# Fitting a minibinder to a DUF4279 domain

A phenylalanine sits in a loop of the target, a bacterial DUF4279 domain-containing protein, in a site that mixes aromatic and charged side chains. A 67-residue minibinder meets this site largely through its strands. Every structure here is predicted and every effect on binding is computed from those models, not measured.

Target sequence: MAHWARSKATLRIAGDDLDPEEISRQLGCKPTISQRKGEAIVGHKTGRTRIAQFGMWRLEAAPREPEDIDGQISEILGQLSDDLQVWRTIGQRYEVDLFCGLFMKSGNDGLSLSPGSLYALGVRQIEIGFDIYGPDDEVQRSDADI

Starting binder: EEYIELDAVIYVNGKEYDFEIFRPRVEETRGYPWLRFRAVKVSDPEINFIVEEPYDGDGDVEVDIDV

Each trial makes mutations in the template, meaning the best binder so far, and is compared with it.

## The rim and the central strands

Q: Binder Asp58 lies in a loop and has no steady contact with the target. What does Asp58→Ser do?

A: The modelled interaction gets stronger, and Ser58 enters the template. The serine rests against target Arg50, while binder Val9, Glu16 and Glu62 gain contact with target Lys45. A small, neutral side chain may let this rim settle closer.

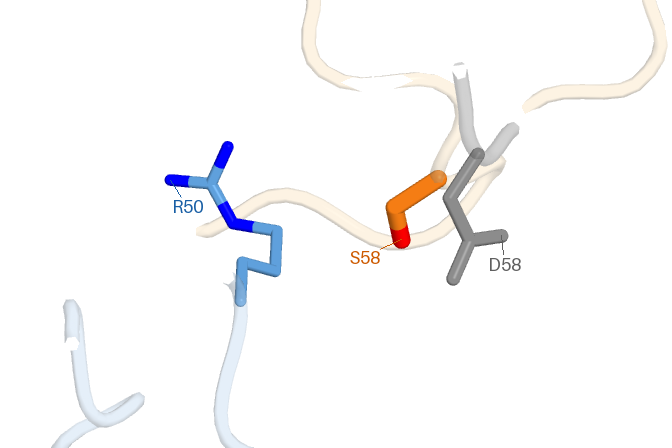
Asp58→Ser beside target Arg50, with the old side chain gray, the new one orange and target residues blue. Each close-up shows one of several predicted models, with close polar atoms joined by dashes; the text goes by what most predictions agree on, which may be fewer bonds.

Q: Binder Trp34 lies against target Arg12, Phe54 and Met56, and binder Glu52 forms salt bridges with target Arg12 and Arg58. What follows from Trp34→Phe with Glu52→Asp?

A: Predicted binding is about the same, so the template stays. Phe34 loses target Met56 and Asp52 loses the bridge to target Arg58, but contacts appear elsewhere. Keeping an aromatic ring and an acid probably preserves the essential chemistry.

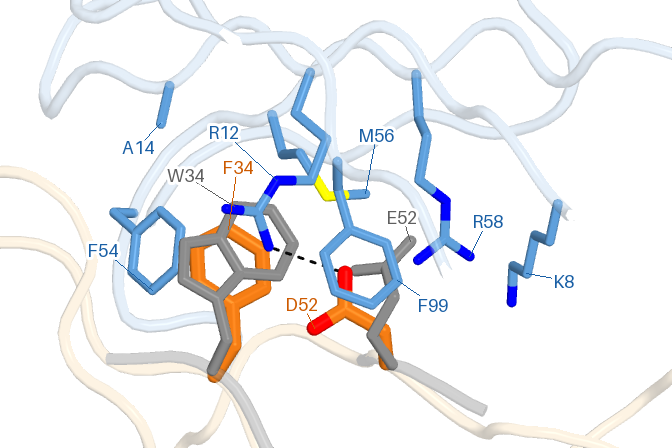
Trp34→Phe and Glu52→Asp among target Arg12, Phe54, Met56 and Arg58.

Q: Binder Arg30 pairs with target Glu95 and Glu127. Binder Tyr32 touches target Ala14, Gly15, Phe54 and Glu95 and hydrogen-bonds to the backbone of target Asp16. How do Arg30→Gly and Tyr32→Asp fare?

A: They are predicted to impair binding severely and are dropped. The binder can no longer be placed reliably. Removing a positive charge and replacing a ring with an acid plausibly suits this acidic patch poorly.

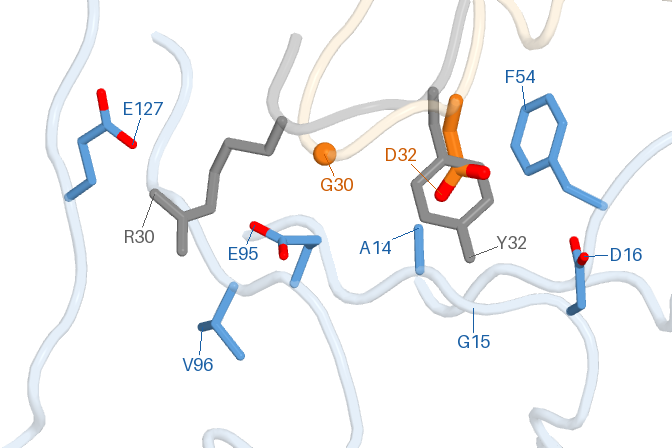
Arg30→Gly and Tyr32→Asp with target Asp16, Phe54, Glu95 and Glu127.

Q: Binder Phe22 touches target Glu138, and binder Pro54 nestles among target Gln35, Phe54 and Met56. What happens with Phe22→Tyr and Pro54→Val?

A: The modelled interaction gets much weaker, and the template stands. No dependable arrangement of the complex emerges. Proline's ring may supply a shape that valine cannot, although the added hydroxyl at binder position 22 could also matter.

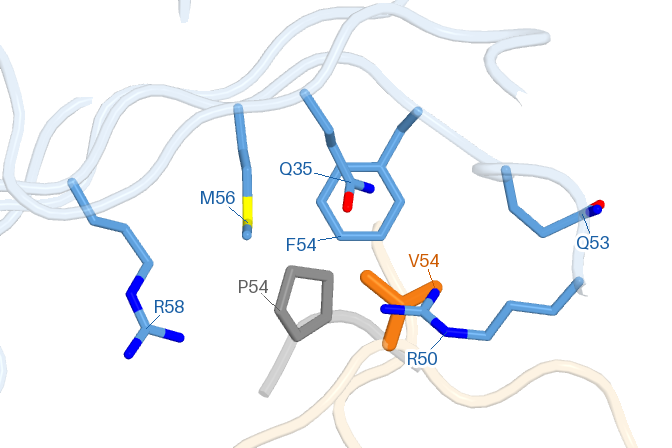
Pro54→Val with target Gln35, Phe54 and Met56.

Q: Binder Tyr11 grazes target His44 and Lys45, and binder Phe49 just reaches target Phe103. What comes of Tyr11→Pro with Phe49→Leu?

A: The pair is predicted to impair binding and is set aside. Pro11 has no lasting target contact, while Leu49 still brushes target Phe103. Proline lacks a backbone amide hydrogen, so it may disturb the binder's first strand.

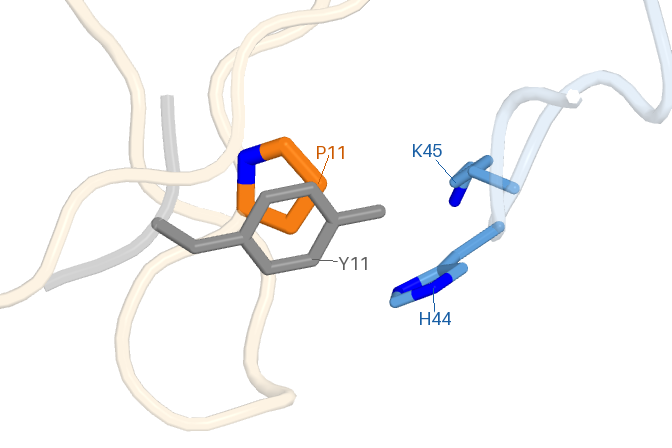
Tyr11→Pro near target His44 and Lys45.

Q: Binder Glu20 has no steady target partner, Trp34 covers target Arg12, Phe54 and Met56, and binder Phe37 skims target Tyr133. What do Glu20→Ile, Trp34→Glu and Phe37→Val do together?

A: The modelled interaction becomes far weaker, and none is kept. The binder's placement is too uncertain to read contacts. Glutamate might pair with an arginine, but it probably cannot replace tryptophan's broad nonpolar face; the other mutations may contribute too.

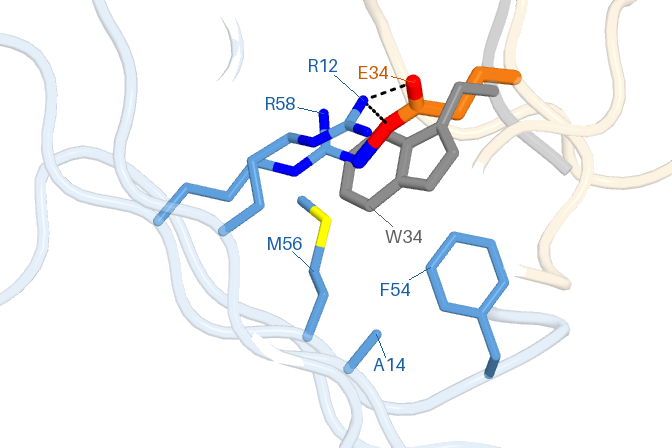
Trp34→Glu with target Arg12, Phe54, Met56 and Arg58.

## Around target Phe99 and Tyr133

Q: Binder Thr29 lightly touches target Arg12 and Asp97. Binder Arg38 contacts target Phe103 and Tyr133, bridges to Asp137 and lies near Arg6. What is the effect of Thr29→Val with Arg38→Asn?

A: They are predicted to improve binding, and both join the template. Val29 remains marginal, Asn38 hydrogen-bonds to target Tyr133 and touches Val139, and binder Arg36 gains a bridge to target Asp131. Relief of repulsion from target Arg6 may help offset the lost salt bridge, though neither mutation is tested alone.

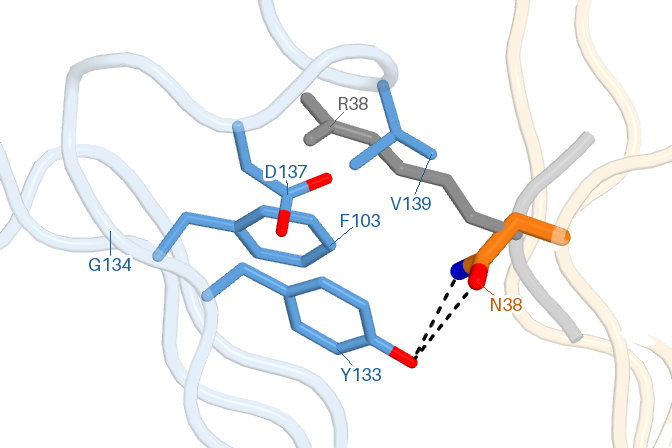
Arg38→Asn with target Phe103, Tyr133, Asp137 and Val139.

Q: Binder Arg36 touches target Phe99 and bridges to Asp131, close to target Arg12. Binder Asn48 hydrogen-bonds to target Arg6, and binder Glu52 pairs with target Arg12 and Arg58, near Glu60. What about Arg36→Tyr, Asn48→Gln and Glu52→Asp?

A: The modelled interaction gets stronger, and all three are carried forward. Tyr36 hydrogen-bonds to target Arg12 while still touching Phe99, Gln48 reaches target Phe103, and Asp52 adds a bridge to target Lys8. Together they remove like-charge pairings, which probably suits this basic patch.

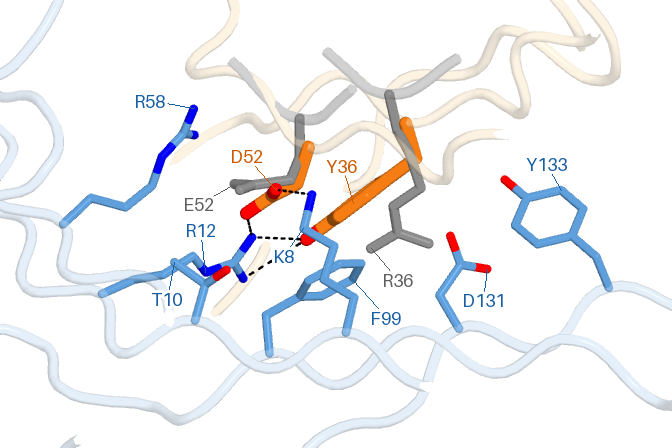
Arg36→Tyr and Glu52→Asp with target Lys8, Arg12, Arg58 and Phe99.

Q: Binder Arg23 and Arg25 bridge to target Asp137 and Asp131 respectively, and both contact target Tyr133. How does the design respond to Arg23→Asn and Arg25→Val?

A: Its modelled interaction gets weaker, so the arginines stay. The replacements only skim the target, although binder Asp7 and Asp60 gain contact with target Arg48. These arginines face acids, so their charge and reach are probably useful.

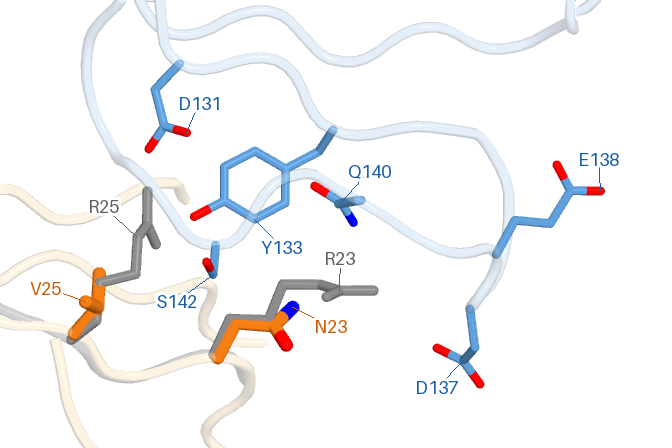
Arg23→Asn and Arg25→Val with target Asp131, Tyr133 and Asp137.

## Beside target Phe54 and along the His44 loop

Q: Binder Tyr32 lies against target Ala14, Gly15, Asp16, Phe54 and Glu95, while binder Tyr36 contacts target Arg12 and Phe99. What results from Tyr32→Ile and Tyr36→Ile?

A: The mutations are predicted to impair binding and are discarded. Ile32 loses target Gly15 and Asp16, including a hydrogen bond to the latter's backbone, and Ile36 loses the hydrogen bond to target Arg12. Isoleucine preserves some packing, but tyrosine's length and hydroxyl seem to matter at one or both sites.

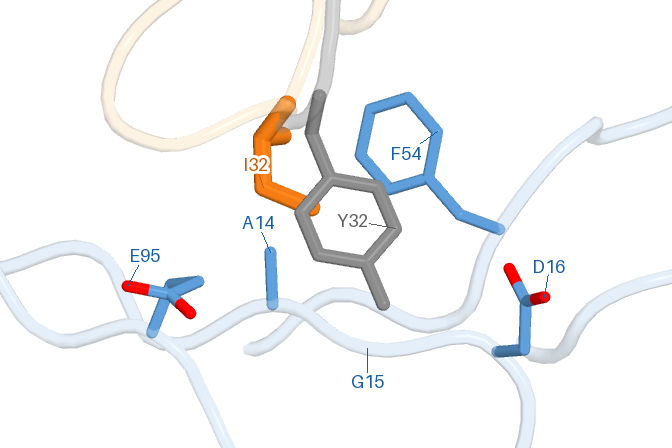
Tyr32→Ile with target Ala14, Gly15, Asp16, Phe54 and Glu95.

Q: Binder Tyr32 has those same partners, and binder Asp64 hydrogen-bonds to target His44. What if Tyr32→Ile comes with Asp64→Leu?

A: The modelled interaction gets weaker, leaving the template unchanged. Ile32 again misses target Gly15 and Asp16, Leu64 lets go of target His44, and binder Arg23 loses its salt bridge. Suspicion falls on the shared Ile32, though it is never tried alone.

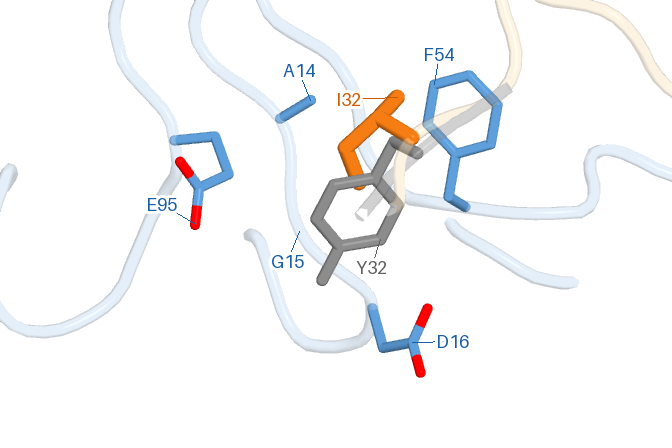
Tyr32→Ile beside target Gly15, Asp16 and Phe54.

Q: Binder Val9 grazes target Lys45, binder Pro33 leans on target Phe54, and binder Glu46 has no steady target contact. What do Val9→Ile, Pro33→Lys and Glu46→Ser bring?

A: Predicted binding hardly changes, and they are not adopted. Ile9 sits more fully against target Lys45, Lys33 only brushes target Phe54, and Ser46 finds no partner. A small gain and a small loss may cancel.

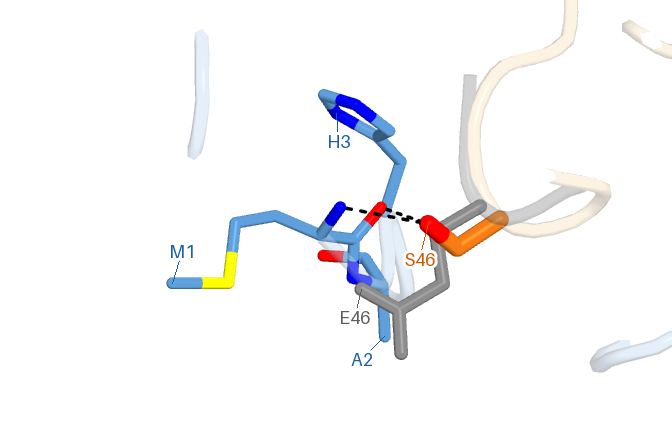
Glu46→Ser with target Met1, Ala2 and His3.

Q: Binder Ile50 sits against target Phe99, Gly101, Leu102, Phe103 and Tyr133. Binder Glu62 hydrogen-bonds along target His44, Lys45 and Thr46. Where do Ile50→Asn and Glu62→Asp lead?

A: They are predicted to impair binding greatly and are dropped. Asn50 keeps a backbone hydrogen bond to target Lys8 but loses Phe99, Gly101 and Leu102. Binder Asp62 no longer reaches target Lys45 or Thr46. A polar amide on a nonpolar patch and a shortened acid could each be costly.

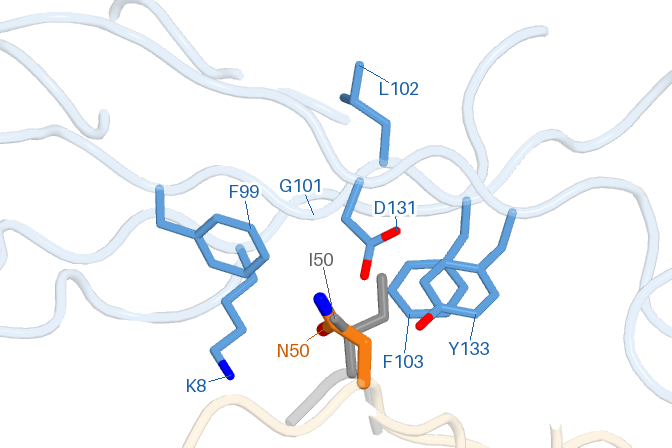
Ile50→Asn with target Phe99, Gly101, Leu102, Phe103 and Tyr133.

Q: Binder Val9 still only grazes target Lys45, and binder Glu27 has no regular target partner. How do Val9→Ile and Glu27→Val turn out?

A: The modelled interaction gets stronger, and this becomes the template. Ile9 rests on target Lys45, and binder Tyr32, Tyr36 and Val61 gain contacts. Val27 itself makes no steady contact, and Ile9 appeared earlier without a net gain, so the contacts do not fully explain the result.

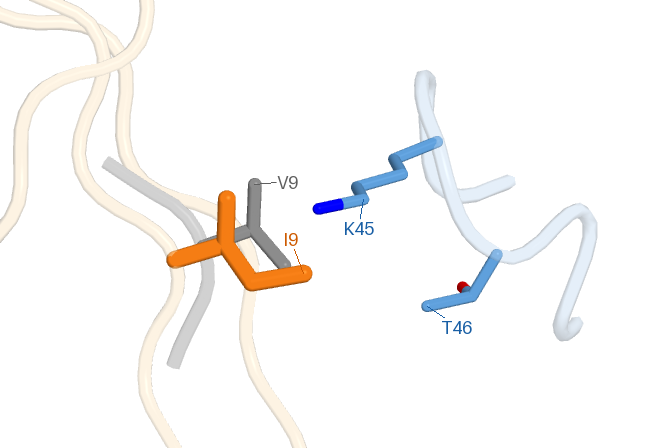
Val9→Ile beside target Lys45 and Thr46.

## The charged flanks and the middle of the site

Q: Binder Glu16 pairs with target Lys45, binder Arg25 with target Asp131, and binder Arg30 with target Glu95 and Glu127. What happens with Glu16→Arg, Arg25→Ser and Arg30→Gln?

A: A much weaker modelled interaction results, and the template stands. Arg16 and Ser25 lose steady contact with the target, while Gln30 hydrogen-bonds to target Glu127 and the Val96 backbone. Those bonds apparently cannot make up for the lost salt bridges.

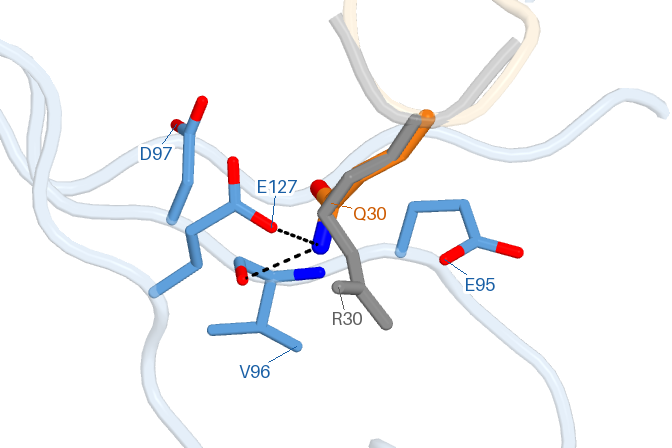
Arg30→Gln with target Glu95, Val96 and Glu127.

Q: Binder Trp34 now spans target Arg12, Phe54, Met56 and Arg58, and binder Val40 touches target Val139. What follows Trp34→Gln and Val40→Met?

A: The pair is predicted to impair binding and is not kept. Gln34 touches target Arg12 and hydrogen-bonds to Arg58 but leaves Phe54 and Met56, and binder Met40 loses its partner. Alongside the phenylalanine and glutamate trials, this suggests that binder position 34 prefers an aromatic ring.

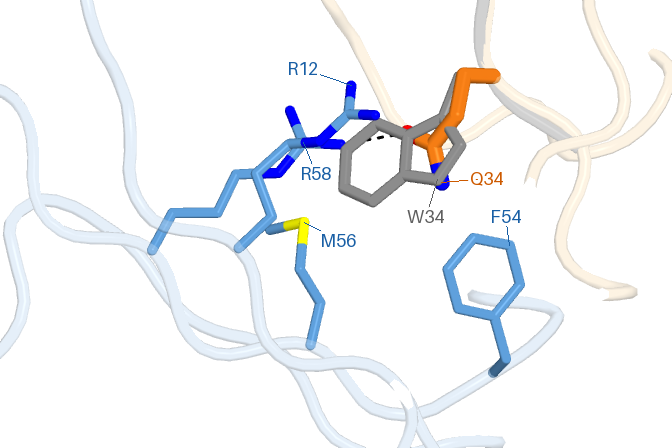
Trp34→Gln with target Arg12, Phe54, Met56 and Arg58.

Q: Binder Ile47 just reaches target Trp4, and binder Pro54 fits against target Gln35, Phe54 and Met56. What do Ile47→Leu and Pro54→Asn do?

A: The modelled interaction gets weaker, so neither is retained. Leu47 brushes target Arg6. Binder Asn54 hydrogen-bonds to target Gln35, Arg50, Gln53 and Phe54 but loses Met56. New hydrogen bonds must compete with water and may not repay the loss of proline's rigid, nonpolar fit.

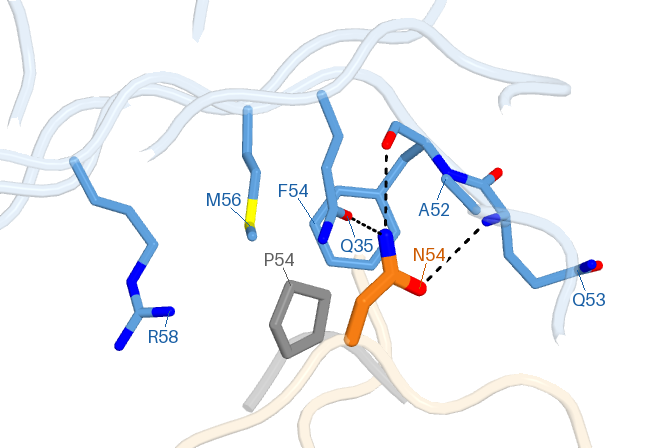
Pro54→Asn with target Gln35, Gln53, Phe54 and Met56.

Q: Binder Ile47 has only that glancing contact with target Trp4. What does Ile47→Tyr do alone?

A: Predicted binding stays about level, and the template is unchanged. Tyr47 finds no steady target partner, suggesting that this loop position contributes little.

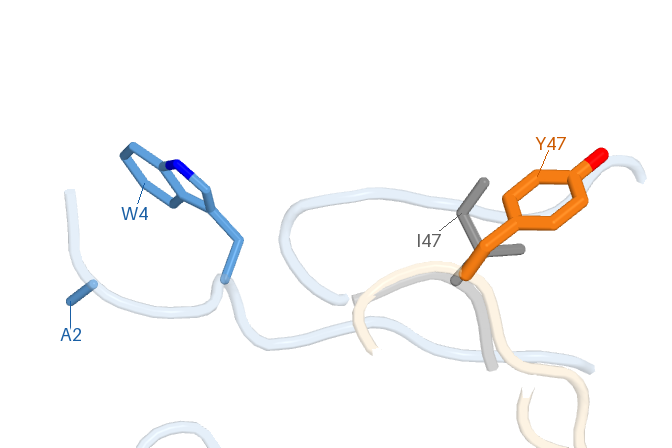
Ile47→Tyr with target Ala2 and Trp4.

Q: Binder Pro33 rests on target Phe54, and binder Val51 skims target Lys8. What comes of Pro33→Leu with Val51→Gln?

A: They are predicted to impair binding sharply and are discarded. The model offers no reliable placement, so contacts cannot explain why. Since a variant with Lys33 was tolerated, losing proline seems an insufficient reason; leucine's shape or a glutamine in the binder's fifth strand may be responsible.

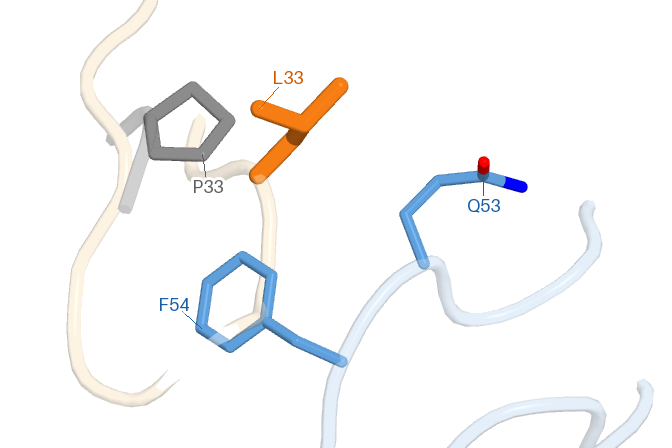
Pro33→Leu, with the variant laid onto the template's pose, beside target Gln53 and Phe54.

## The whole interface

The best design is the template formed by Val9→Ile and Glu27→Val, which also carries Thr29→Val, Arg36→Tyr, Arg38→Asn, Asn48→Gln, Glu52→Asp and Asp58→Ser. Its interface is confidently predicted, and its modelled interaction is far stronger than that of the starting binder.

Final binder: EEYIELDAIIYVNGKEYDFEIFRPRVVEVRGYPWLYFNAVKVSDPEIQFIVDEPYDGSGDVEVDIDV

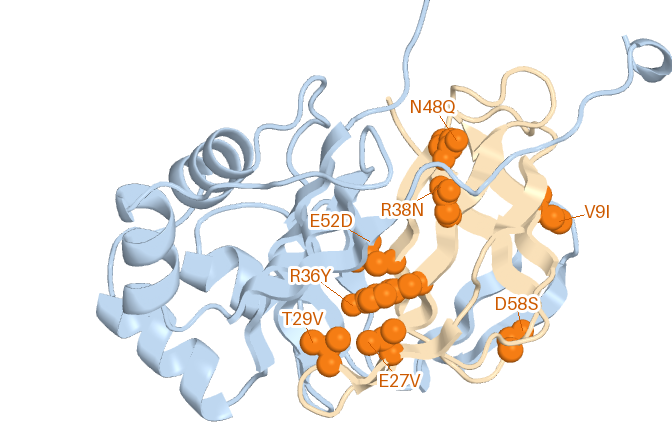
The final complex, with the target pale blue, the binder pale orange and side chains that differ from the start as orange spheres.

Most mutations come in groups, so preferences at single positions are inferences. In the middle of the site, the predictions favor nonpolar and aromatic side chains: binder Ile50 on target Phe99 through Phe103, and an aromatic ring at binder position 34 with Pro54 against target Phe54 and Met56. Tyrosines at binder positions 32 and 36 combine packing with hydrogen bonds to target Asp16 and Arg12.

The predictions also favor charges matched to their surroundings. Binder Arg23, Arg25 and Arg30 face target acids, while binder Asp52 meets target Lys8, Arg12 and Arg58. Neutral residues suit binder positions 36 and 38, which lie near target arginines. At the rim, binder Glu16, Glu62 and Asp64 hold the target loop from His44 to Thr46, and a small serine at binder position 58 fits beside target Arg50.

The models argue against putting polar residues on the nonpolar patches, removing matched salt bridges where no like charge is nearby, shortening side chains that reach the target's loop backbone, and introducing proline into the binder's first strand.